The target was a bacterial HPr domain-containing protein, with this sequence: MKTVQISLNSIDKVKSFVNELAKYDVDFDLVSGRYVIDAKSIMGIFSLDLSKPIDLNIHAEDNVEQILEALSPYIIK

The starting design was a 94-residue minibinder: SVEEDVAAAKKELNKLVDELARLLKRMKRAVNKITDGSKPYPEHLLRSFQTWRKLFKQSAIEVNDPDELREVIQLAIEAIAFVKRVIATIEANQ

Predicted starting complex, target first:
Amino acid sequence: MKTVQISLNSIDKVKSFVNELAKYDVDFDLVSGRYVIDAKSIMGIFSLDLSKPIDLNIHAEDNVEQILEALSPYIIK
Amino acid sequence: SVEEDVAAAKKELNKLVDELARLLKRMKRAVNKITDGSKPYPEHLLRSFQTWRKLFKQSAIEVNDPDELREVIQLAIEAIAFVKRVIATIEANQ
């Protein structure tokens, strides 16, 4: 499992992020404080405060580097 | 015309933003009545949806593509539906 911090502070970023994640048969979690949600669920994303950085957990074994490259527009650290 | 489609979409999105603002005032009143340990999550949701309202309002100002505006409108409709369900859940326990 790999964890990165992302920013989703516009509707365009939310839309493109969800579309990008849909390309991978990999589980993703978004974490803000004590709340963990499925990153592929728009209903889950509504529950996050998008004004703040969000942790993304990537449950990939083989292609994590490919995924990180694709998500670089959203990654802050 | 494209200009007429954009203007109509912005008017609809602003109407949805106003509805969301009214719902969030109602949600705030319902959350404020919670007196037990369940309060932090609804407070978190309230903050999250206030951010979504600001993003929807900003899109009504900045976006000039009618297809993008229609996608934002659909998200606003879904956010409103979500907030209504949260309010109903909170009020049912009061």
């Amino acid at each position: 499992m790999k964890t990165v911090q992302i920013s989703l502070n516009s509707i365009d970023k939310v839309k493109s992020f969800v579309n990008e994640l849909a390309k991978y048969d990999v589980d993703f979690d978004l974490v803000s404080g004590r709340y963990v949600i499925d990153a592929k669920s728009i209903m889950g994303i509504f529950s996050l405060d998008l004004s703040k950085p969000i942790d993304l957990n990537i449950h990939a074994e083989d292609n994590v580097e490919q995924i990180l490259e694709a998500l670089s527009p959203y990654i802050i650290k | 015309s494209v200009e007429e489609d954009v203007a109509a979409a912005k008017k609809e999105l602003n109407k949805l933003v106003d509805e969301l603002a009214r719902l969030l005032k109602r949600m705030k009143r319902a959350v404020n009545k919670i007196t037990d340990g369940s309060k932090p999550y609804p407070e978190h949701l309230l903050r999250s949806f206030q951010t979504w309202r600001k993003l929807f309002k900003q899109s009504a100002i900045e976006v000039n593509d009618p297809d993008e505006l229609r996608e934002v409108i659909q998200l606003a409709i879904e956010a409103i539906a979500f907030v209504k369900r949260v309010i109903a859940t909170i009020e049912a326990n009061q």

The site combined a hydrophobic patch (target I11, I42, M43 and F46) with an exposed stretch of backbone from S47 to D49. Target D12 and K15 formed one edge, and R34 and Y35 another. The binder met this surface with its second and third helices.

All structures and changes in binding described here were computed, and none was checked by experiment. Each mutant was built on, and compared with, the best design so far, called the template.

The first mutant combined two swaps in the binder's second helix, S48→Q and L55→K. S48 had hydrogen-bonded to the backbone of target S47, L48 and D49, while L55 lay against target S10, I11 and L50. The mutant ranked far lower, and no reliable bound structure emerged. Crowding at the backbone or a charge beside hydrophobic residues could each have been responsible.

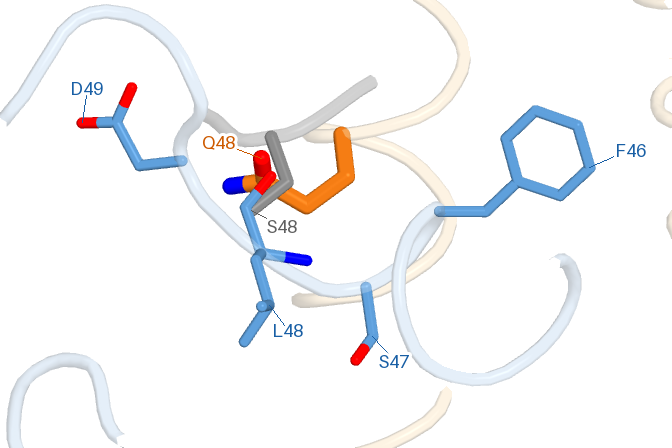
Binder S48→Q, with the old side chain in gray, the new one in orange, and target F46, S47, L48 and D49 in blue. In every panel, a dashed line is a polar contact in that particular model; the text counts only contacts that most of the models share.

S48→N changed the same backbone-binding serine, alongside E78→N in the third helix, where the glutamate had rested on target F46. The modelled interface deteriorated sharply, leaving the binder's placement uncertain. Even asparagine may have been too large for position 48, although its effect was not isolated.

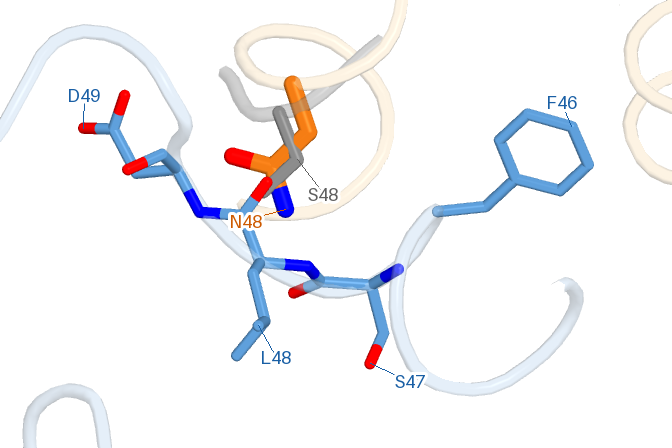
Binder S48→N beside target F46, S47, L48 and D49.

F82→Y added a hydroxyl to a third-helix ring that touched target M43 and F46. The ranking was essentially unchanged, and the template was kept. Tyrosine made the same contacts, so the hydroxyl apparently added little.

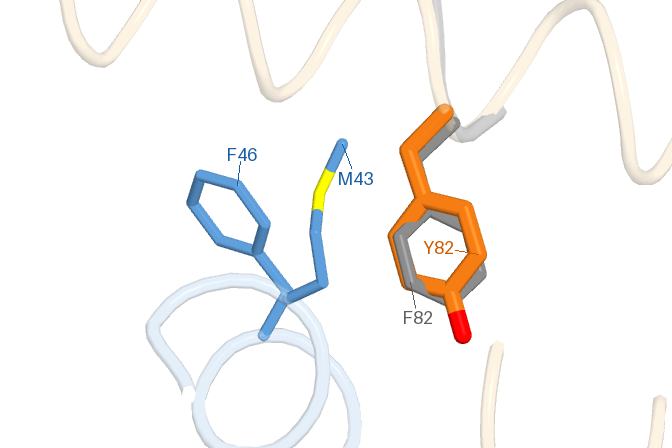
Binder F82→Y with target M43 and F46.

E71→L and L75→K replaced third-helix residues that both leaned on target K15, with E71 also forming a salt bridge to it. The pair was predicted to impair binding severely. No dependable complex was obtained, plausibly because an attraction to K15 was removed and a like charge placed beside it.

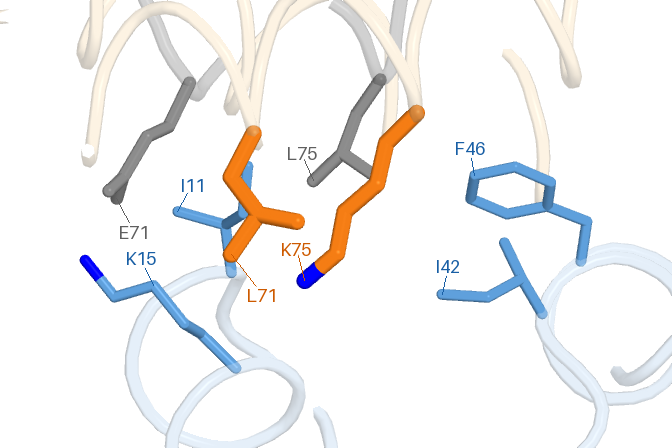
Binder E71→L and L75→K near target I11, K15, I42 and F46.

Y41→R altered a second-helix contact with target Y35, and L75→Y a contact with target K15. This mutant ranked worse. The arginine found no stable partner, while the new tyrosine lay against target I11 and I42 instead of K15. Losing either original contact might explain the decline.

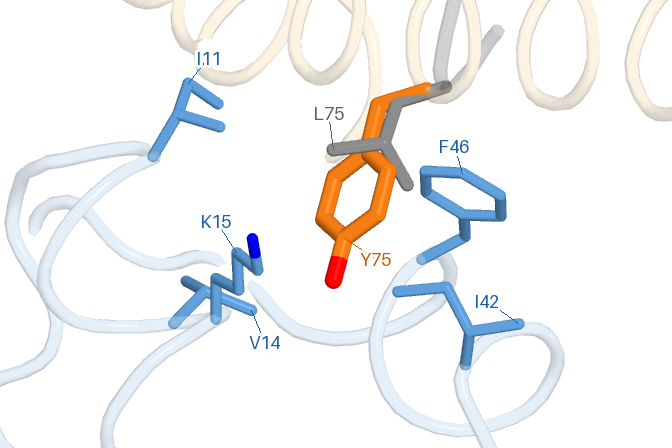
Binder L75→Y among target I11, V14, K15, I42 and F46.

W52→A was paired with F82→L. From the second helix, W52 had reached target I11, V14, I45, F46 and L50 and hydrogen-bonded to the F46 backbone, while F82 covered target M43 and F46. The modelled interaction became much weaker, and the binder could not be placed with confidence. Shrinking both aromatic residues together probably removed too much hydrophobic packing.

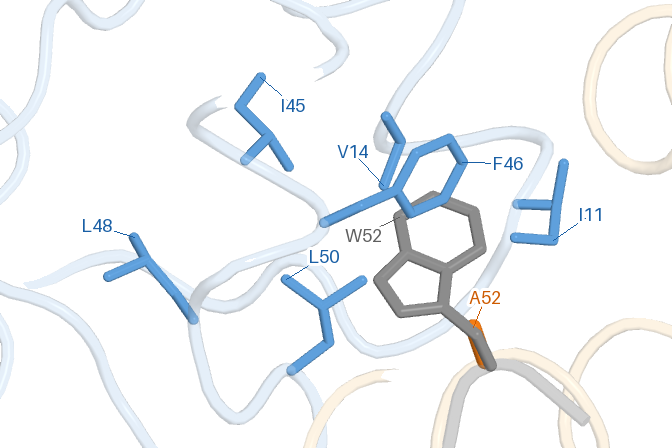
Binder W52→A with target I11, V14, I45, F46 and L50.

L45→K, in the second helix, and L75→V replaced leucines that touched target S47 and K15, respectively. The result ranked far worse. K45 met target Y35 and hydrogen-bonded to S47, and V75 touched target I11, K15 and F46. Binder R47 gained a salt bridge to target D49 but approached the like-charged target K52. Meanwhile, binder H44 lost its hydrogen bond to target S47, and binder S48 its packing there, disturbances that may have outweighed the gains.

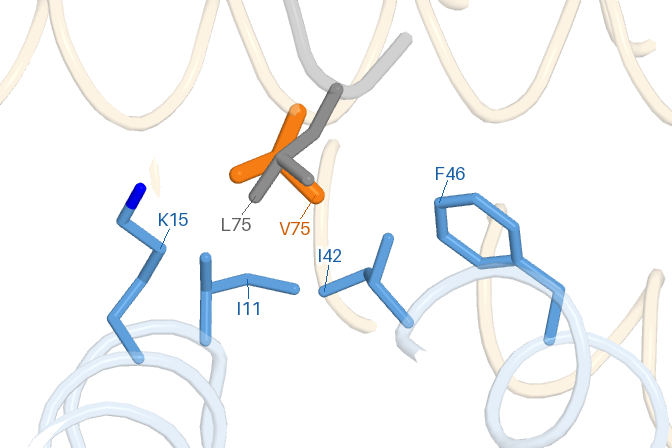
Binder L75→V facing target I11, K15, I42 and F46.

P40→D and E68→N lay at opposite edges of the site. P40, in the second helix, had only grazed target R34 and Y35, whereas E68, in the third, sat near the similarly negative target D12. The modelled interface improved, and this mutant became the template. D40 formed a salt bridge with target R34, and N68 hydrogen-bonded to target D12 and K15. Better charge matching was the likely reason, though neither swap could be credited alone.

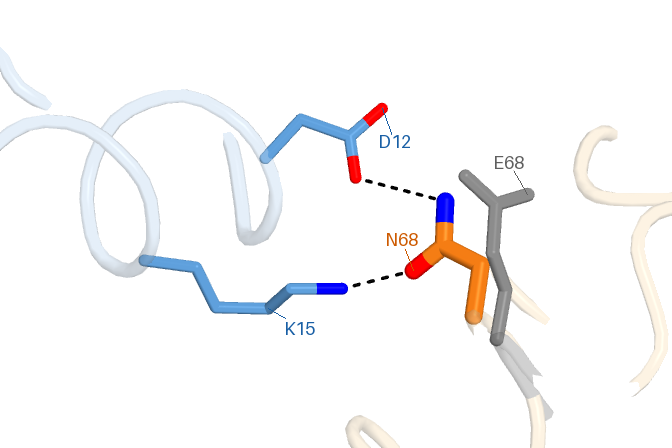
Binder E68→N beside target D12 and K15.

L55→E was combined with F82→Y. In this template, L55 contacted target N9, S10, I11 and L50, and F82 still met target M43 and F46. The mutant ranked much lower and gave no trustworthy binding arrangement. Since F82→Y alone had been neutral, the likelier cause was the carboxylate, which would be costly to bury against hydrophobic side chains.

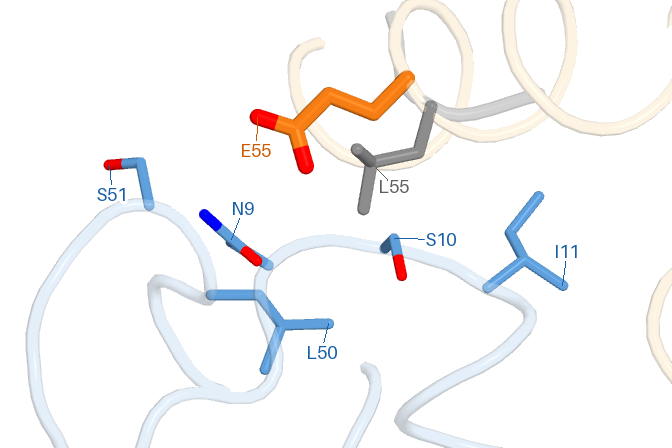
Binder L55→E near target N9, S10, I11 and L50.

T51→K changed a second-helix threonine that hydrogen-bonded to target D49 and touched L50 and S51. With it came N68→P, at the asparagine bonded to target D12 and K15. Together they were predicted to impair binding greatly. K51 made a salt bridge to target D49 but left L50 and S51, P68 scarcely reached target D12, and binder S48 rearranged its bonds to the target backbone. The new ion pair apparently could not replace the lost hydrogen bonds and packing.

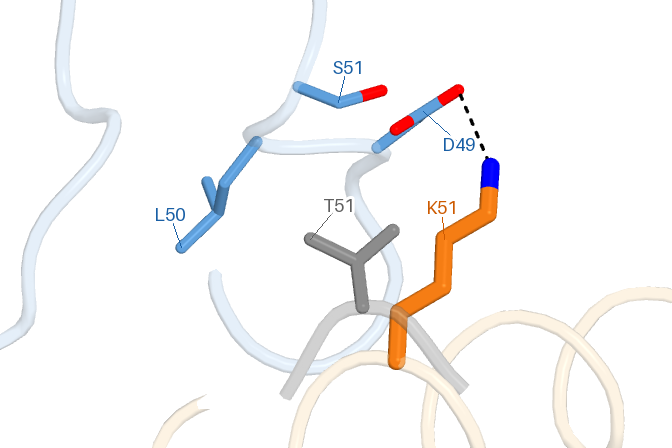
Binder T51→K with target D49, L50 and S51.

L75→I and E78→Q came next, where the leucine had touched target K15 and I42 and the glutamate target F46. The ranking held about level, so neither swap was carried forward. I75 met target K15 and F46, and Q78 stayed on F46, although binder S48 lost its packing against target S47. Side chains of similar size seemed acceptable here, and the charge at 78 dispensable.

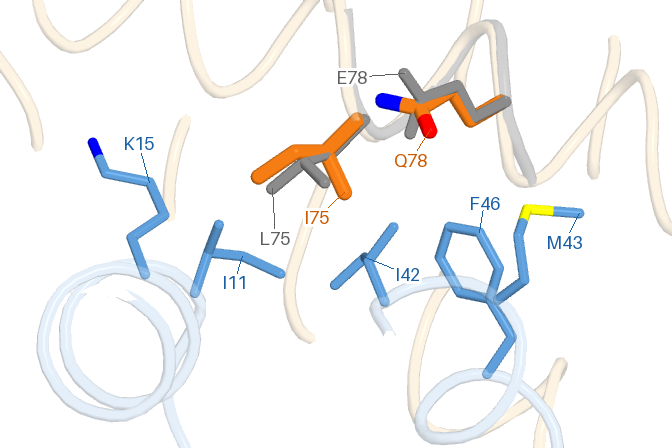
Binder L75→I and E78→Q with target I11, K15, I42, M43 and F46.

V72→T exchanged a methyl for a hydroxyl on a third-helix residue lying against target I11. The modelled interaction grew stronger, making this the new template. T72 kept the I11 contact and hydrogen-bonded to target K15, which also gained a bond to the backbone of binder N68. Threonine probably suited this boundary because it preserved valine's shape while offering the lysine a polar partner.

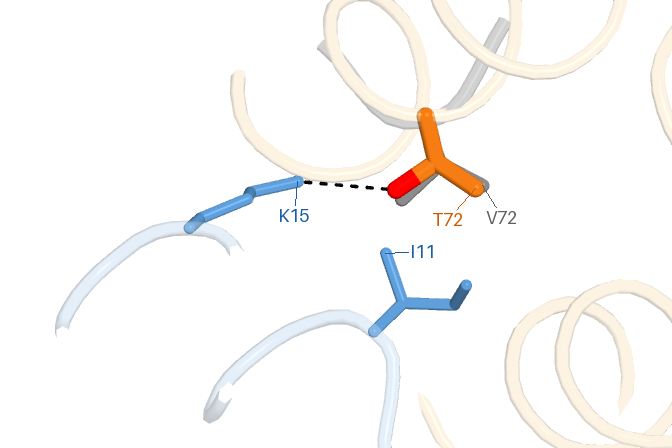
Binder V72→T beside target I11 and K15.

S48→R was tried with E78→Y. The serine had bonded to the backbone of target S47 and D49, and the glutamate had touched target F46. The modelled interface deteriorated markedly. Y78 remained on F46, but R48 lay along target S47, L48 and D49 without hydrogen bonds, and binder T51 lost its hold on target D49, L50 and S51. As with glutamine and asparagine, a larger residue at 48 seemed to prevent a close fit.

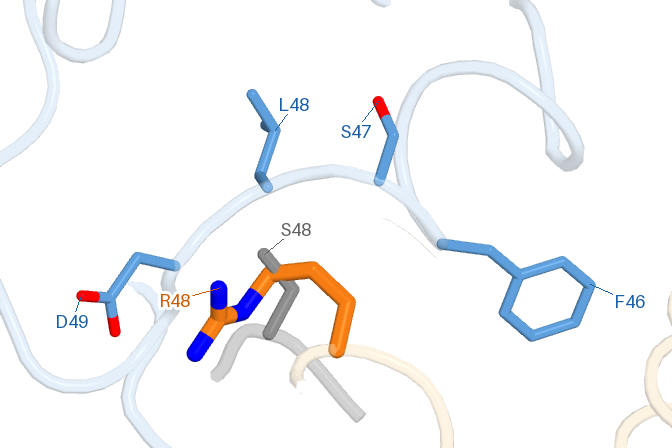
Binder S48→R alongside target F46, S47, L48 and D49.

H44→T replaced a second-helix histidine that touched target Y35 and hydrogen-bonded to the backbone of target S47. This single swap ranked lower. Threonine retained the Y35 contact but not the bond, presumably because it was too short.

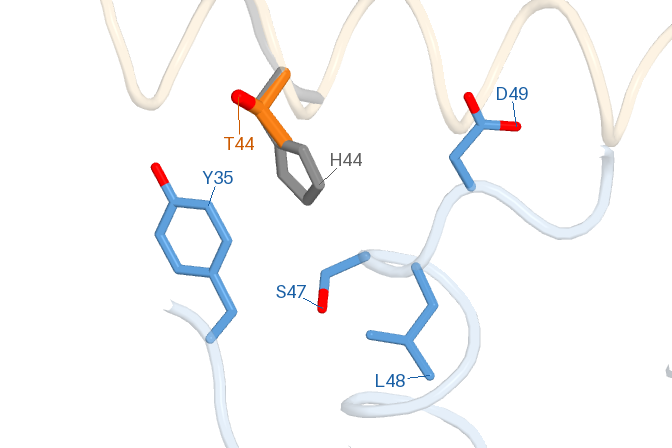
Binder H44→T with target Y35, S47, L48 and D49.

W52→A was then combined with A79→L. The tryptophan had spanned target I11, V14, I45, F46 and L50, while A79, in the third helix, touched F46. The mutant ranked higher and became the template. A52 retained only the contact with target F46, and L79 met target M43. Binder F56 gained F46, binder E78 shifted from F46 to M43, and binder F49 and T72 lost contact with target F46 and I11, respectively. Added bulk at 79 may have allowed a repacking that was unavailable when W52→A accompanied F82→L, but the contacts did not fully explain the gain.

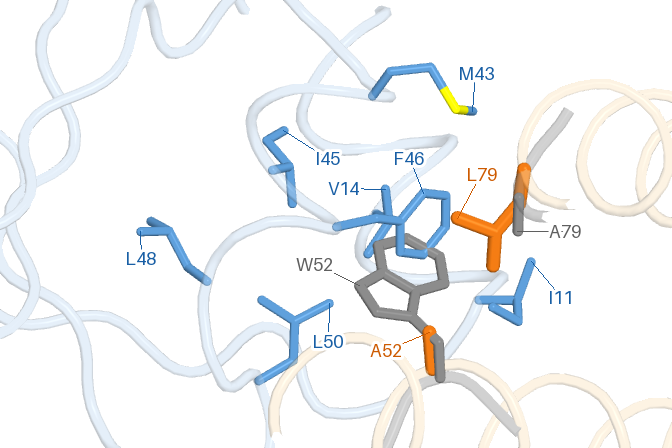
Binder W52→A and A79→L among target I11, V14, M43, I45, F46 and L50.

N68→I and L75→E changed the asparagine bonded to target D12 and K15 and the leucine resting on target K15 and I42. This combination ranked far worse. E75 formed a salt bridge with K15 and still touched I42, and binder L79 reached target F46. However, I68 hardly met target D12, and binder T72 lost its bond to target K15. Dismantling those hydrogen bonds probably cost more than the salt bridge returned.

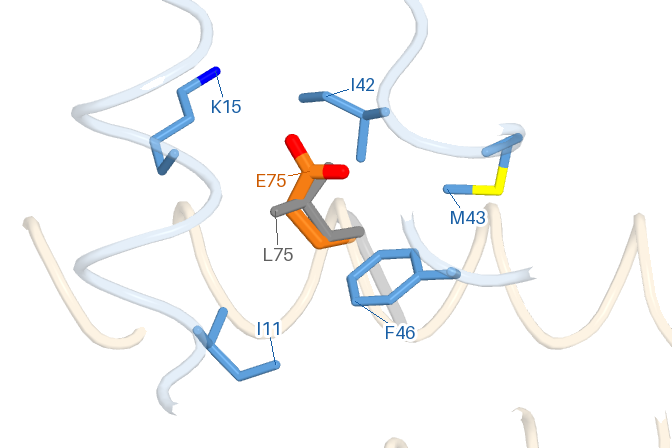
Binder L75→E near target I11, K15, I42, M43 and F46.

The best design overall carried P40→D, W52→A, E68→N, V72→T and A79→L. It ranked far better than the start and had a confidently predicted interface. Its sequence was: SVEEDVAAAKKELNKLVDELARLLKRMKRAVNKITDGSKDYPEHLLRSFQTARKLFKQSAIEVNDPDNLRETIQLAIELIAFVKRVIATIEANQ

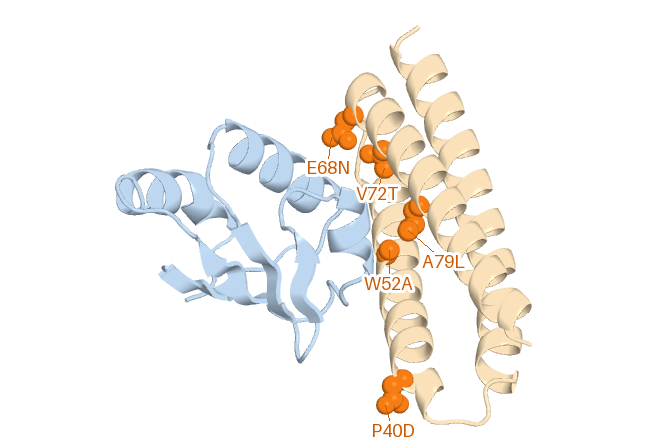
The final complex, with the target in pale blue, the binder in pale orange, and side chains that differ from the start as orange spheres.

Taken together, the predictions favored a hydrophobic centre with well-matched polar edges. In the centre, binder L55 and F56 covered target I11, L50 and F46, while L79 and an aromatic residue at 82 covered target M43. Leucine or isoleucine suited position 75, and alanine at 52 was favored in the company of L79. Along target S47 to D49, the preferred binder residues were hydrogen-bonding ones of suitable reach: H44, a small S48 and T51. At the edges, the models favored binder D40 opposite target R34, binder Y41 against target Y35, and polar binder N68, E71 and T72 around target K15.

The changes to avoid, mostly inferred from paired swaps, were enlarging binder position 48, placing a charge at 55 or 75, shortening 44, and shrinking 52 and 82 together. Position 68 was best kept neutral and able to hydrogen-bond. A new salt bridge was not favored when it came at the expense of existing hydrogen bonds.